Biochemist: Our target is an ANTAR domain-containing protein from an unclassified Streptomyces, and the binder is a minibinder of 82 residues. What chemical problem does this site pose?

Target: MKDRVAERVRDAAPEGAGARVEMLQGENAQLQHAVRSHAVVDQAIGVLLAVGRLTPDEGWNVLREVSQRKNIKLHHLAELIIGWARTRSLCDEVRSELDRQLALHGRPLDTDA
Starting binder: SSDEERREVEEEIAFYQETFREVLKIVKDPEGARIALAFHRDRFRQLLAEYPGNPEVSRLIRRAMVAMVRSYRRRIAELAAQ

The predicted pose of the binder on its target:
Amino acid sequence: MKDRVAERVRDAAPEGAGARVEMLQGENAQLQHAVRSHAVVDQAIGVLLAVGRLTPDEGWNVLREVSQRKNIKLHHLAELIIGWARTRSLCDEVRSELDRQLALHGRPLDTDA
Amino acid sequence: SSDEERREVEEEIAFYQETFREVLKIVKDPEGARIALAFHRDRFRQLLAEYPGNPEVSRLIRRAMVAMVRSYRRRIAELAAQ
């Protein structure tokens, strides 16, 4: 037997006005977090595309590889790259790995033409 | 609530607008700018698809997308004239 959350996503509150408001606020907070996480990563990818002339898939791969190799959470790395676009400053360790990944992926004619 | 949803989308749009403004400053050639424009436009389309039943929010997202496209097209023209 499925619970009511799966059947009624927008109105999962079973009891009283107070319980319904609290449940809707919780669901809204989860949606907000997901949107903001995607927006930050999307913006970092946009910076990489503009700088490196990458395809969107290559921009995503660069971001993911730097995150994995430097053991930096993806969201935090995205914030660093956005900050780099604003300030032109990025620590040497992250910048060196970013440059390596851009060189590996910044050849769209050679990789998937 | 509907009002909270609107405010959250407005904050997201403002954050995105601030970021792409900085990207426009660092882009060095029209091809890089065209690639970034296509990417950001596609992301606004995806965001728009998340609110199909909310015309007020959809209008805010479309207005932001139009403003962004104008900014990128203007920058592309500036770079191409160099």

Structural biologist: It is a mixed surface. Much of it is helical and greasy, with small residues such as Ala50 and Gly46 beside larger ones such as Ile45, Leu49 and Trp84. Around that lie charges: Arg53, Arg86 and Arg88, with Asp42 as an acidic spot. A binder has to bury nonpolar side chains without crowding the small residues, and answer the charges too. Structures and binding changes alike are a prediction model's estimates, with nothing tested in the lab. The starting design, our first lead, has no reliably predicted pose, so its contacts can't be read.

Biochemist: Take the first design, then: p.Glu8Asp in binder helix 1 with p.Phe39Tyr in helix 2. What happens?

Structural biologist: Computed binding is essentially unchanged, and the current lead stays. No dependable pose appears before or after. Both swaps are conservative: Asp keeps the negative charge and Tyr keeps the aromatic ring, which may be why little moves.

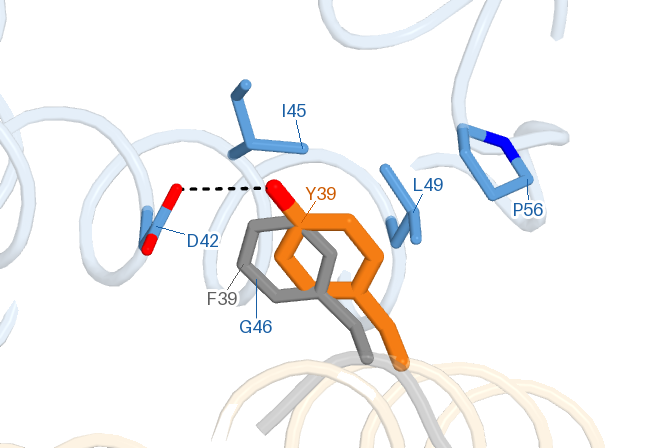
Close-up of p.Phe39Tyr, with the old side chain gray, the new one orange and target residues Asp42, Ile45, Gly46, Leu49 and Pro56 blue. The close-ups each come from a single predicted structure, whose polar contacts are dashed; a bond that most other predictions lack is treated as absent in the text.

Biochemist: Next, p.Tyr16Gly in helix 1 and p.Arg43His in helix 2, again on the starting design?

Structural biologist: Predicted affinity is lower, so the lead stays. Without a trustworthy pose, no lost contact can be named. Gly removes a whole aromatic side chain and His carries less positive charge than Arg; either could plausibly hurt, and the pair can't be separated.

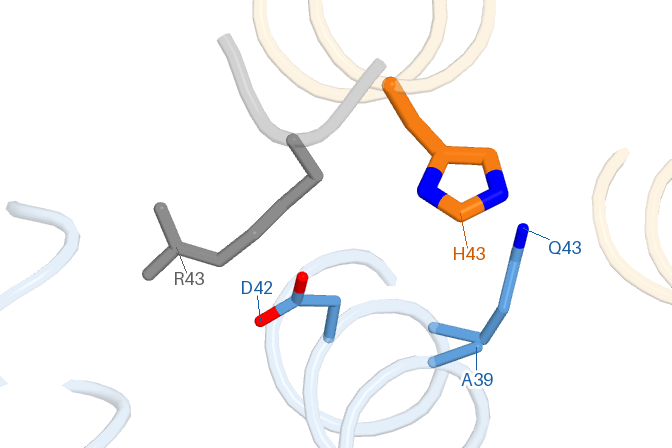
Close-up of p.Arg43His with target residues Ala39, Asp42 and Gln43.

Biochemist: What about p.Phe39Val with p.Leu47His, both in helix 2?

Structural biologist: Computed binding goes down, and the starting design remains the lead. The pose is still unclear. Val is smaller than Phe and His is more polar than Leu, so a loss of greasy surface is a fair inference, though not one the contacts can confirm.

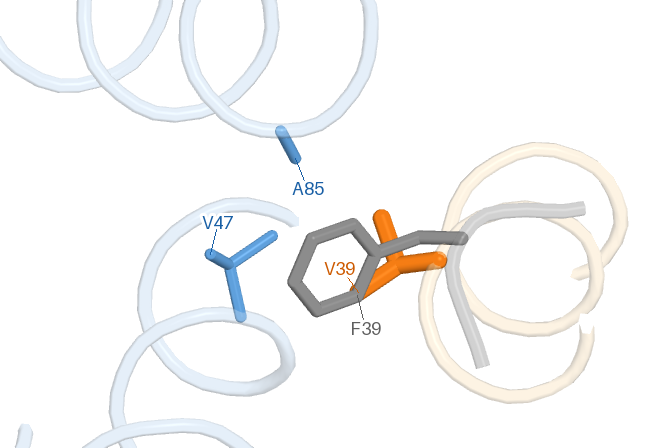
Close-up of p.Phe39Val, the old binder laid onto the new pose, with target residues Val47 and Ala85.

Biochemist: And p.Phe15Trp in helix 1, together with p.Phe39Arg in helix 2?

Structural biologist: Down again: predicted affinity is lower and the lead is kept. There is no firm pose to consult. Arg39 puts a positive charge where an aromatic ring was, a likely handicap if that position faces greasy surface, but Trp15 may share the blame.

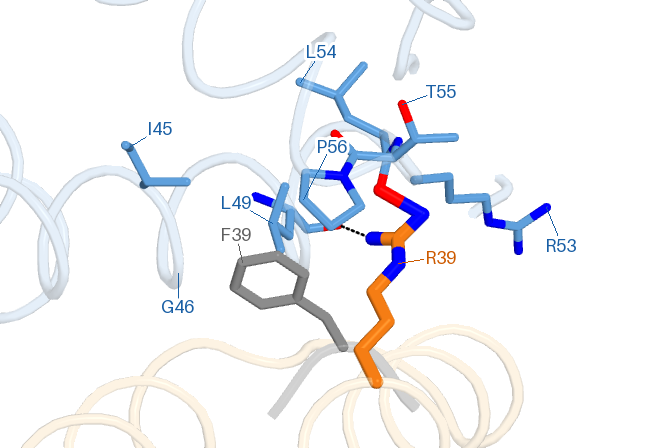
Close-up of p.Phe39Arg with target residues Ile45, Gly46, Leu49, Arg53, Leu54, Thr55 and Pro56.

Biochemist: Now the same two positions with different side chains, p.Phe15Arg and p.Phe39His?

Structural biologist: Computed binding falls here too, leaving the lead as it was. The model still doesn't settle on a pose. Both swaps trade a nonpolar ring for something more polar, which may be the cost; which one matters more stays open.

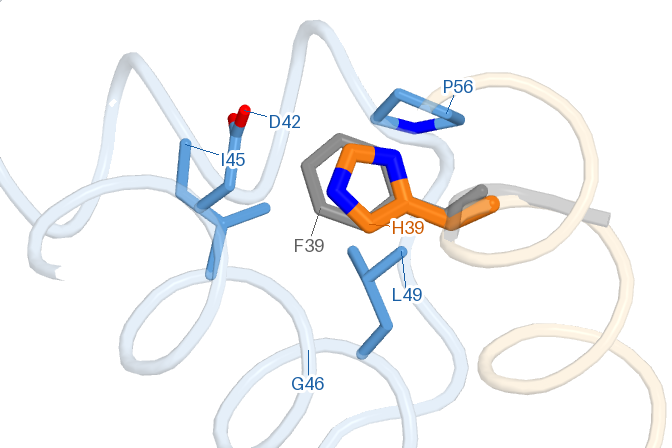
Close-up of p.Phe39His with target residues Asp42, Ile45, Gly46, Leu49 and Pro56.

Biochemist: Then p.Glu8Trp in helix 1 and p.Ile35Val in helix 2?

Structural biologist: This design has lower predicted affinity, and the lead doesn't change. Ile35Val is a small trim, while Glu8Trp replaces a charge with a bulky ring. With no clear contacts on either side, the result goes unexplained.

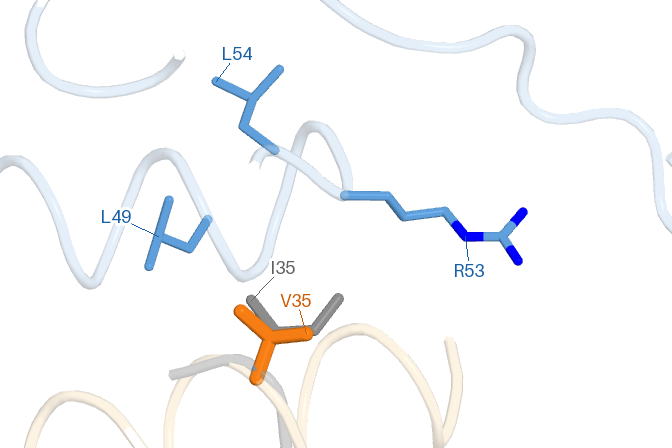
Close-up of p.Ile35Val with target residues Leu49, Arg53 and Leu54.

Biochemist: How does p.Lys25Val in helix 1 fare with p.Phe39Glu in helix 2?

Structural biologist: Computed binding is lower, so the starting design still leads. The pose stays uncertain. A negative charge in place of Phe39 would suit a greasy surface poorly, but Lys25 loses its positive charge at the same time, so the cause isn't isolated.

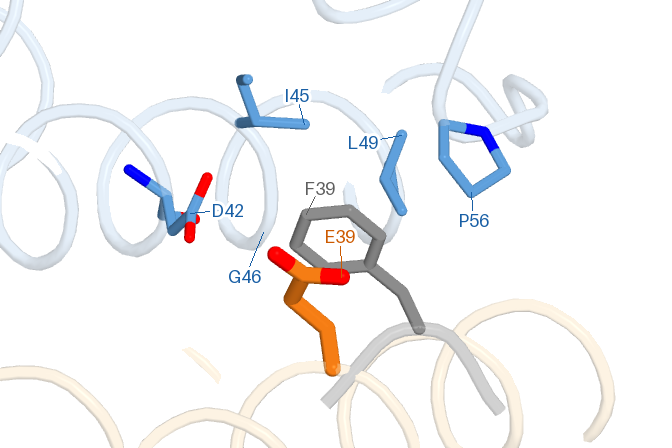
Close-up of p.Phe39Glu with target residues Asp42, Ile45, Gly46, Leu49 and Pro56.

Biochemist: And p.Phe15Met in helix 1 with p.Ala36Val in helix 2?

Structural biologist: Hardly any change in predicted affinity; the lead is retained. Both new side chains are nonpolar like the old ones, which may explain the even result, although no reliable contacts back that up.

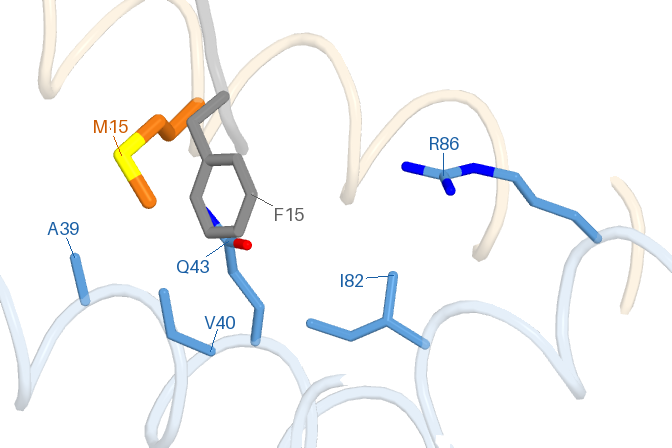
Close-up of p.Phe15Met with target residues Ala39, Val40, Gln43, Ile82 and Arg86.

Biochemist: What do p.Thr19Tyr in helix 1 and p.Phe39Val in helix 2 do?

Structural biologist: They lower the computed binding, and the lead holds. Val39 has now appeared in two weaker designs, each time with a different partner. Its smaller size is a reasonable suspect, but Tyr19 is a much bulkier side chain than Thr and could matter as well.

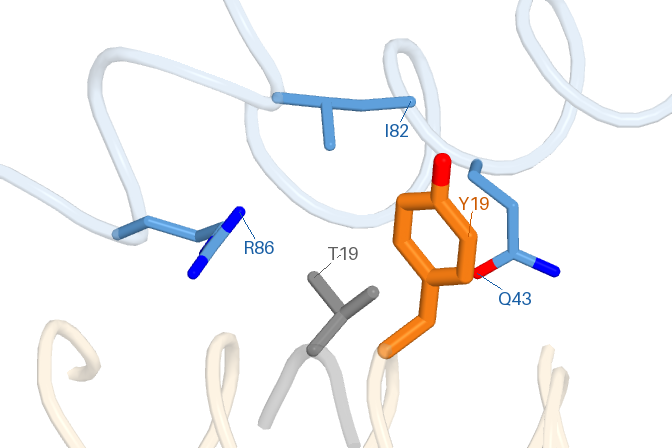
Close-up of p.Thr19Tyr with target residues Gln43, Ile82 and Arg86.

Biochemist: Staying in helix 1, what of p.Phe15Gln with p.Glu22Asp?

Structural biologist: Computed binding goes up by a large margin, and this design becomes the current lead. It also has a confident pose. Gln15 only grazes the target's Gln43, whereas Asp22 rests against Ala85 and Arg86 and forms a salt bridge with Arg86. That pairing of opposite charges probably helps, but the swaps came together, and the old pose is too vague to show what changed.

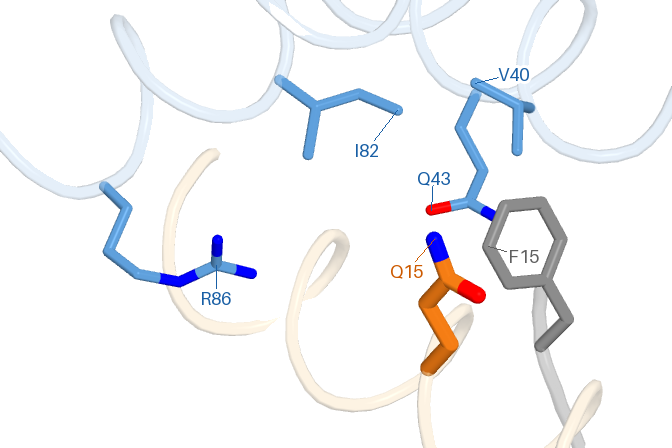
Close-up of p.Phe15Gln with target residues Val40, Gln43, Ile82 and Arg86.

Biochemist: On that new lead, consider p.Tyr16Phe and p.Ile26Ala, both in helix 1.

Structural biologist: Predicted affinity is far lower, so the lead stays. In the lead, Tyr16 lies against Ala39 and Gln43, and Ile26 against Ala85 and Arg88. In the variant the confident pose is gone. Ala26 gives up most of a greasy side chain, a likely weakness, though losing Tyr16's hydroxyl may contribute.

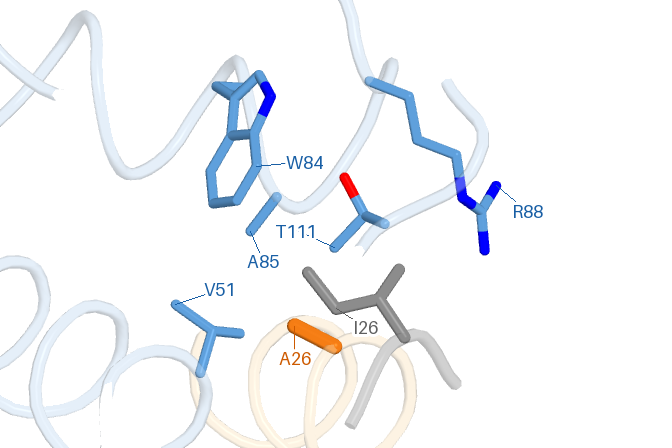
Close-up of p.Ile26Ala, the variant laid onto the earlier design's pose, with target residues Val51, Trp84, Ala85, Arg88 and Thr111.

Biochemist: And p.Gln15Ala in helix 1 with p.Gly32Tyr in helix 2?

Structural biologist: Computed binding drops sharply, and the lead is unchanged. Ala15 still only grazes Gln43. Gly32 sits lightly by Leu49, Ala50 and Arg53; Tyr32 presses on Ala50, Val51, Gly52 and Arg53. The binder shifts: His40 gains Gly46, but Asp29 loses its salt bridge with Arg53, and Glu31 and Ile35 leave that arginine too. Tyr's bulk probably forces the shift.

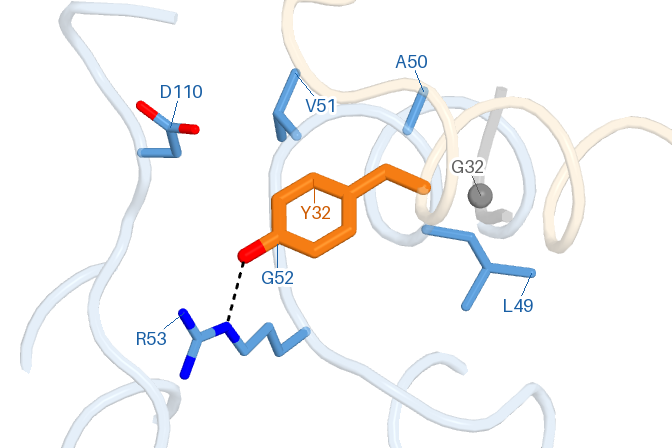
Close-up of p.Gly32Tyr with target residues Leu49, Ala50, Val51, Gly52, Arg53 and Asp110.

Biochemist: Back to helix 1, with p.Val23Leu and p.Lys25Arg?

Structural biologist: Another steep fall in predicted affinity; the lead remains. Val23 touches Val47, and Leu23 reaches both Val47 and Ala50. Lys25 is only marginally near Arg88, and Arg25 makes no lasting contact. The pose moves, with His40 gaining Gly46 and Val27 losing Ala50. Perhaps the larger Leu crowds this spot, but the swaps aren't separated.

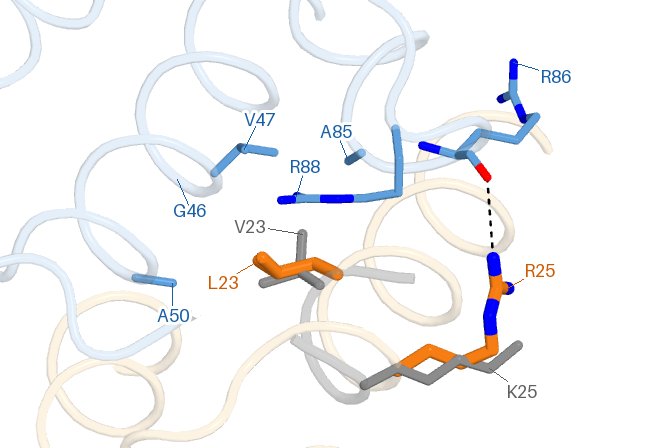
Close-up of p.Val23Leu and p.Lys25Arg with target residues Gly46, Val47, Ala50, Ala85, Arg86 and Arg88.

Biochemist: In helix 2, what follows from p.Arg43Ser and p.Leu47Phe?

Structural biologist: Computed binding is much lower, and the lead is kept. Arg43 lies along the target's Asp42 in a salt bridge, while Leu47 has just a faint contact with Val35. The variant has no confident pose. Ser carries no charge to offer Asp42, which is a likely part of the loss.

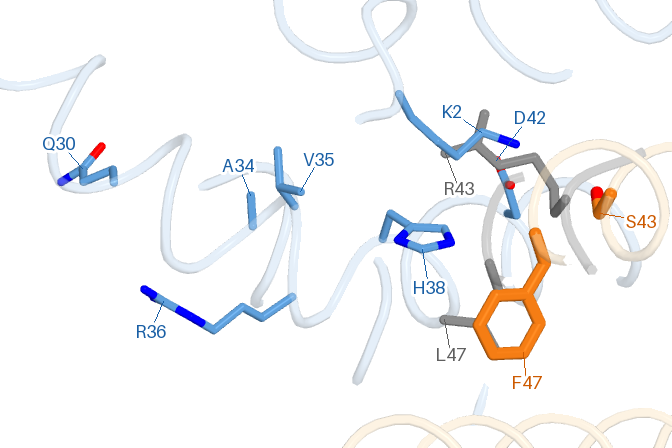
Close-up of p.Arg43Ser and p.Leu47Phe with target residues Lys2, Gln30, Ala34, Val35, Arg36, His38 and Asp42.

Biochemist: Now the acidic pair in helix 1: p.Glu18Val with p.Asp22Glu?

Structural biologist: Predicted affinity is lower, so the lead doesn't move. Glu18 and Asp22 both hold salt bridges with Arg86. Val18 and Glu22 still touch that arginine, but neither salt bridge remains, and position 22 also loses Ala85. Weaker charge pairing is the natural inference.

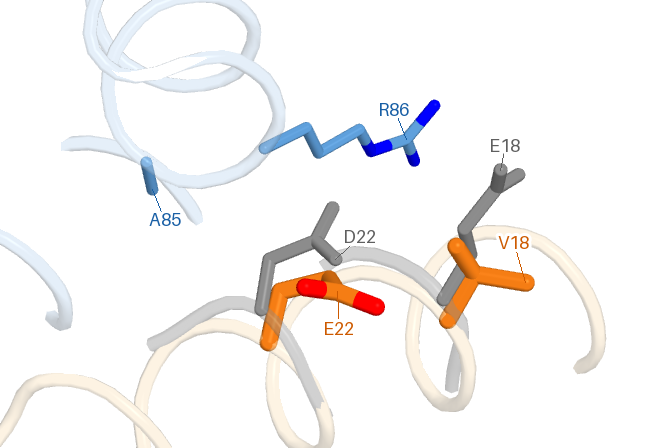
Close-up of p.Asp22Glu and p.Glu18Val with target residues Ala85 and Arg86.

Biochemist: And p.Glu5Trp in helix 1 with p.Arg43Trp in helix 2?

Structural biologist: Computed binding goes down heavily, and the lead stands. Glu5 has no steady contact; Trp5 settles on Leu31 and Gln32. Trp43 touches Ala39 and Asp42 and hydrogen-bonds to Asp42, but the salt bridge is lost. The pose shifts, Glu12 gains a salt bridge with Arg36, and Val27 leaves Ala50. The new contacts evidently don't compensate, perhaps because Trp can't supply Arg's charge.

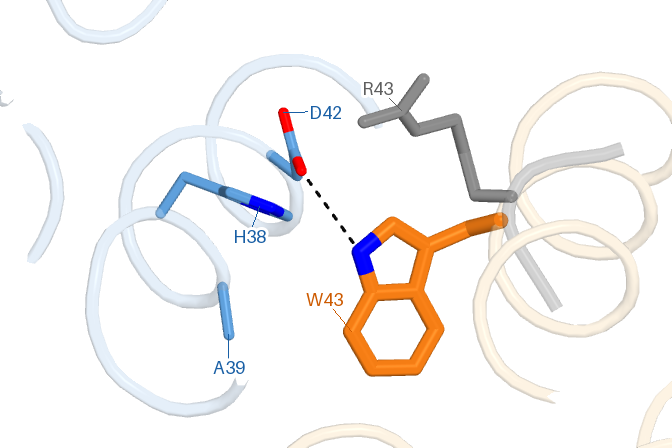
Close-up of p.Arg43Trp, the old binder laid onto the new pose, with target residues His38, Ala39 and Asp42.

Biochemist: Helix 1 again: p.Thr19Val and p.Val23Thr?

Structural biologist: Predicted affinity is higher, and this design becomes the current lead. Val19 keeps Thr19's contacts with Gln43 and Ile82 but drops its hydrogen bond to Gln43. Thr23 touches Val47 and Ala50 only lightly, where Val23 lay firmly on Val47. The contacts alone don't account for the gain; a greasier side chain beside Ile82 may help.

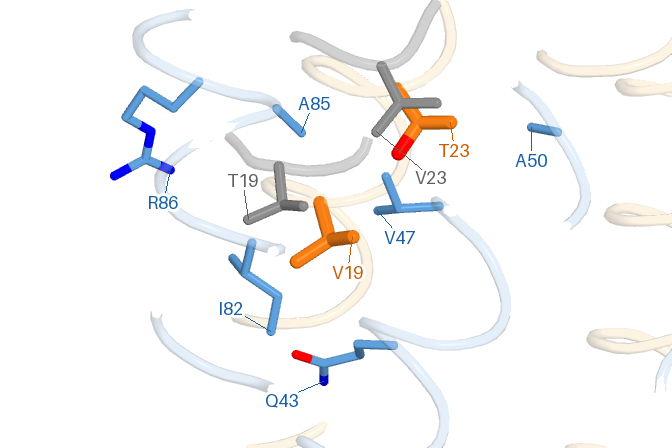
Close-up of p.Thr19Val and p.Val23Thr with target residues Gln43, Val47, Ala50, Ile82, Ala85 and Arg86.

Biochemist: On this lead, what about p.Asp29Ser in the loop after helix 1 and p.Ile35Phe in helix 2?

Structural biologist: Computed binding is far lower, so the lead stays. Asp29 has a salt bridge with Arg53; Ser29 keeps only a hydrogen bond and close contact. Phe35 touches the same Leu49, Arg53 and Leu54 as Ile35. Elsewhere, Tyr16 loses Ala39, Ile26 loses Trp84 and Glu31 loses Arg53. The missing charge at position 29 is a likely factor, but Phe35's extra bulk isn't ruled out.

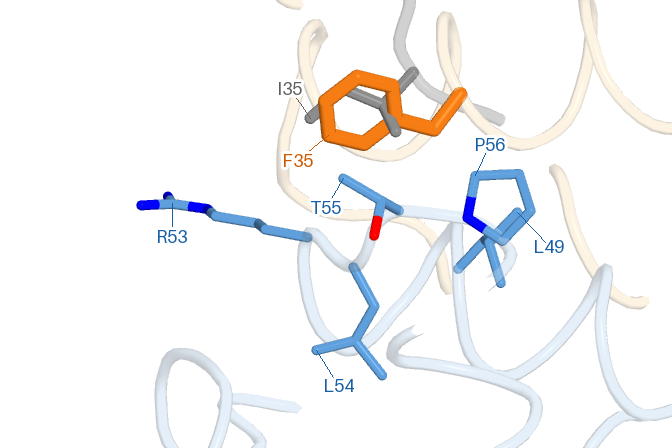
Close-up of p.Ile35Phe with target residues Leu49, Arg53, Leu54, Thr55 and Pro56.

Biochemist: And p.Ile26Leu in helix 1 with p.Ala64Gly in helix 3?

Structural biologist: Predicted affinity is practically level, and the lead is retained. Leu26 keeps all of Ile26's neighbours: Val51, Trp84, Ala85 and Arg88. Position 64 has no steady target contact either way. Asp29 gains some contact with Arg53, without visible benefit. Similar size and greasiness at position 26 probably explain the tie.

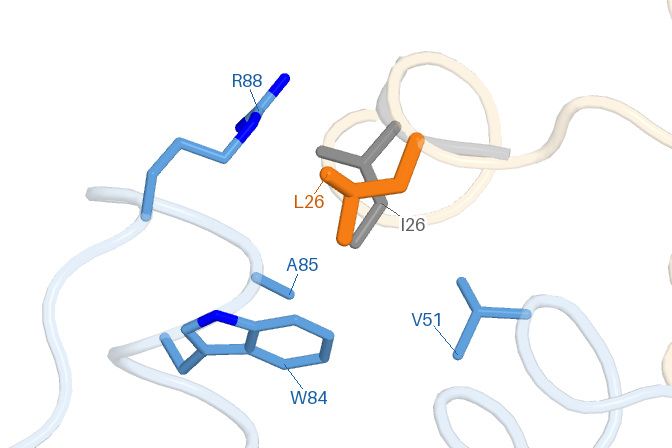
Close-up of p.Ile26Leu with target residues Val51, Trp84, Ala85 and Arg88.

Biochemist: Which design ends up best overall?

Structural biologist: The one carrying p.Phe15Gln, p.Glu22Asp, p.Thr19Val and p.Val23Thr. Its computed binding is far above the start's, with a confident predicted interface.

Final binder: SSDEERREVEEEIAQYQEVFRDTLKIVKDPEGARIALAFHRDRFRQLLAEYPGNPEVSRLIRRAMVAMVRSYRRRIAELAAQ

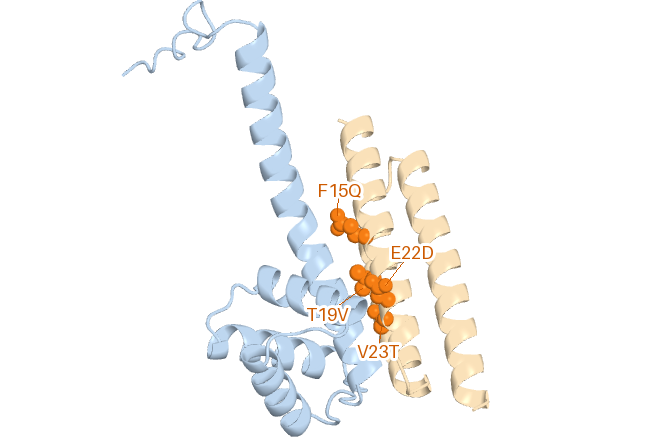
The whole final complex, target pale blue and binder pale orange, with the side chains that differ from the start as orange spheres.

Biochemist: So what does this target want from a binder?

Structural biologist: The predictions favor a greasy core framed by matched charges. Phe39 lies against Asp42, Ile45, Leu49 and Pro56; Tyr is tolerated there, while Val, His, Arg and Glu all appear in weaker designs. Position 26 wants a branched, greasy side chain: Ile and Leu do equally well, and Ala features in a collapse. Val19 suits the patch by Gln43 and Ile82, and Ile35 suits Leu49, Arg53 and Leu54.

For charge, keep acids at 18 and 22 for Arg86, with Asp apparently better than Glu at 22, and Asp29 for Arg53. Keep Arg43 for Asp42, since His, Ser and Trp all come with losses.

Avoid bulk near Ala50: Tyr32 and Leu23 both accompany large drops, while Gly32 and Thr23 sit in the best design. Nearly every swap was made in a pair, so these are leanings about positions, not proof for single residues, and whether the design really binds is still unknown.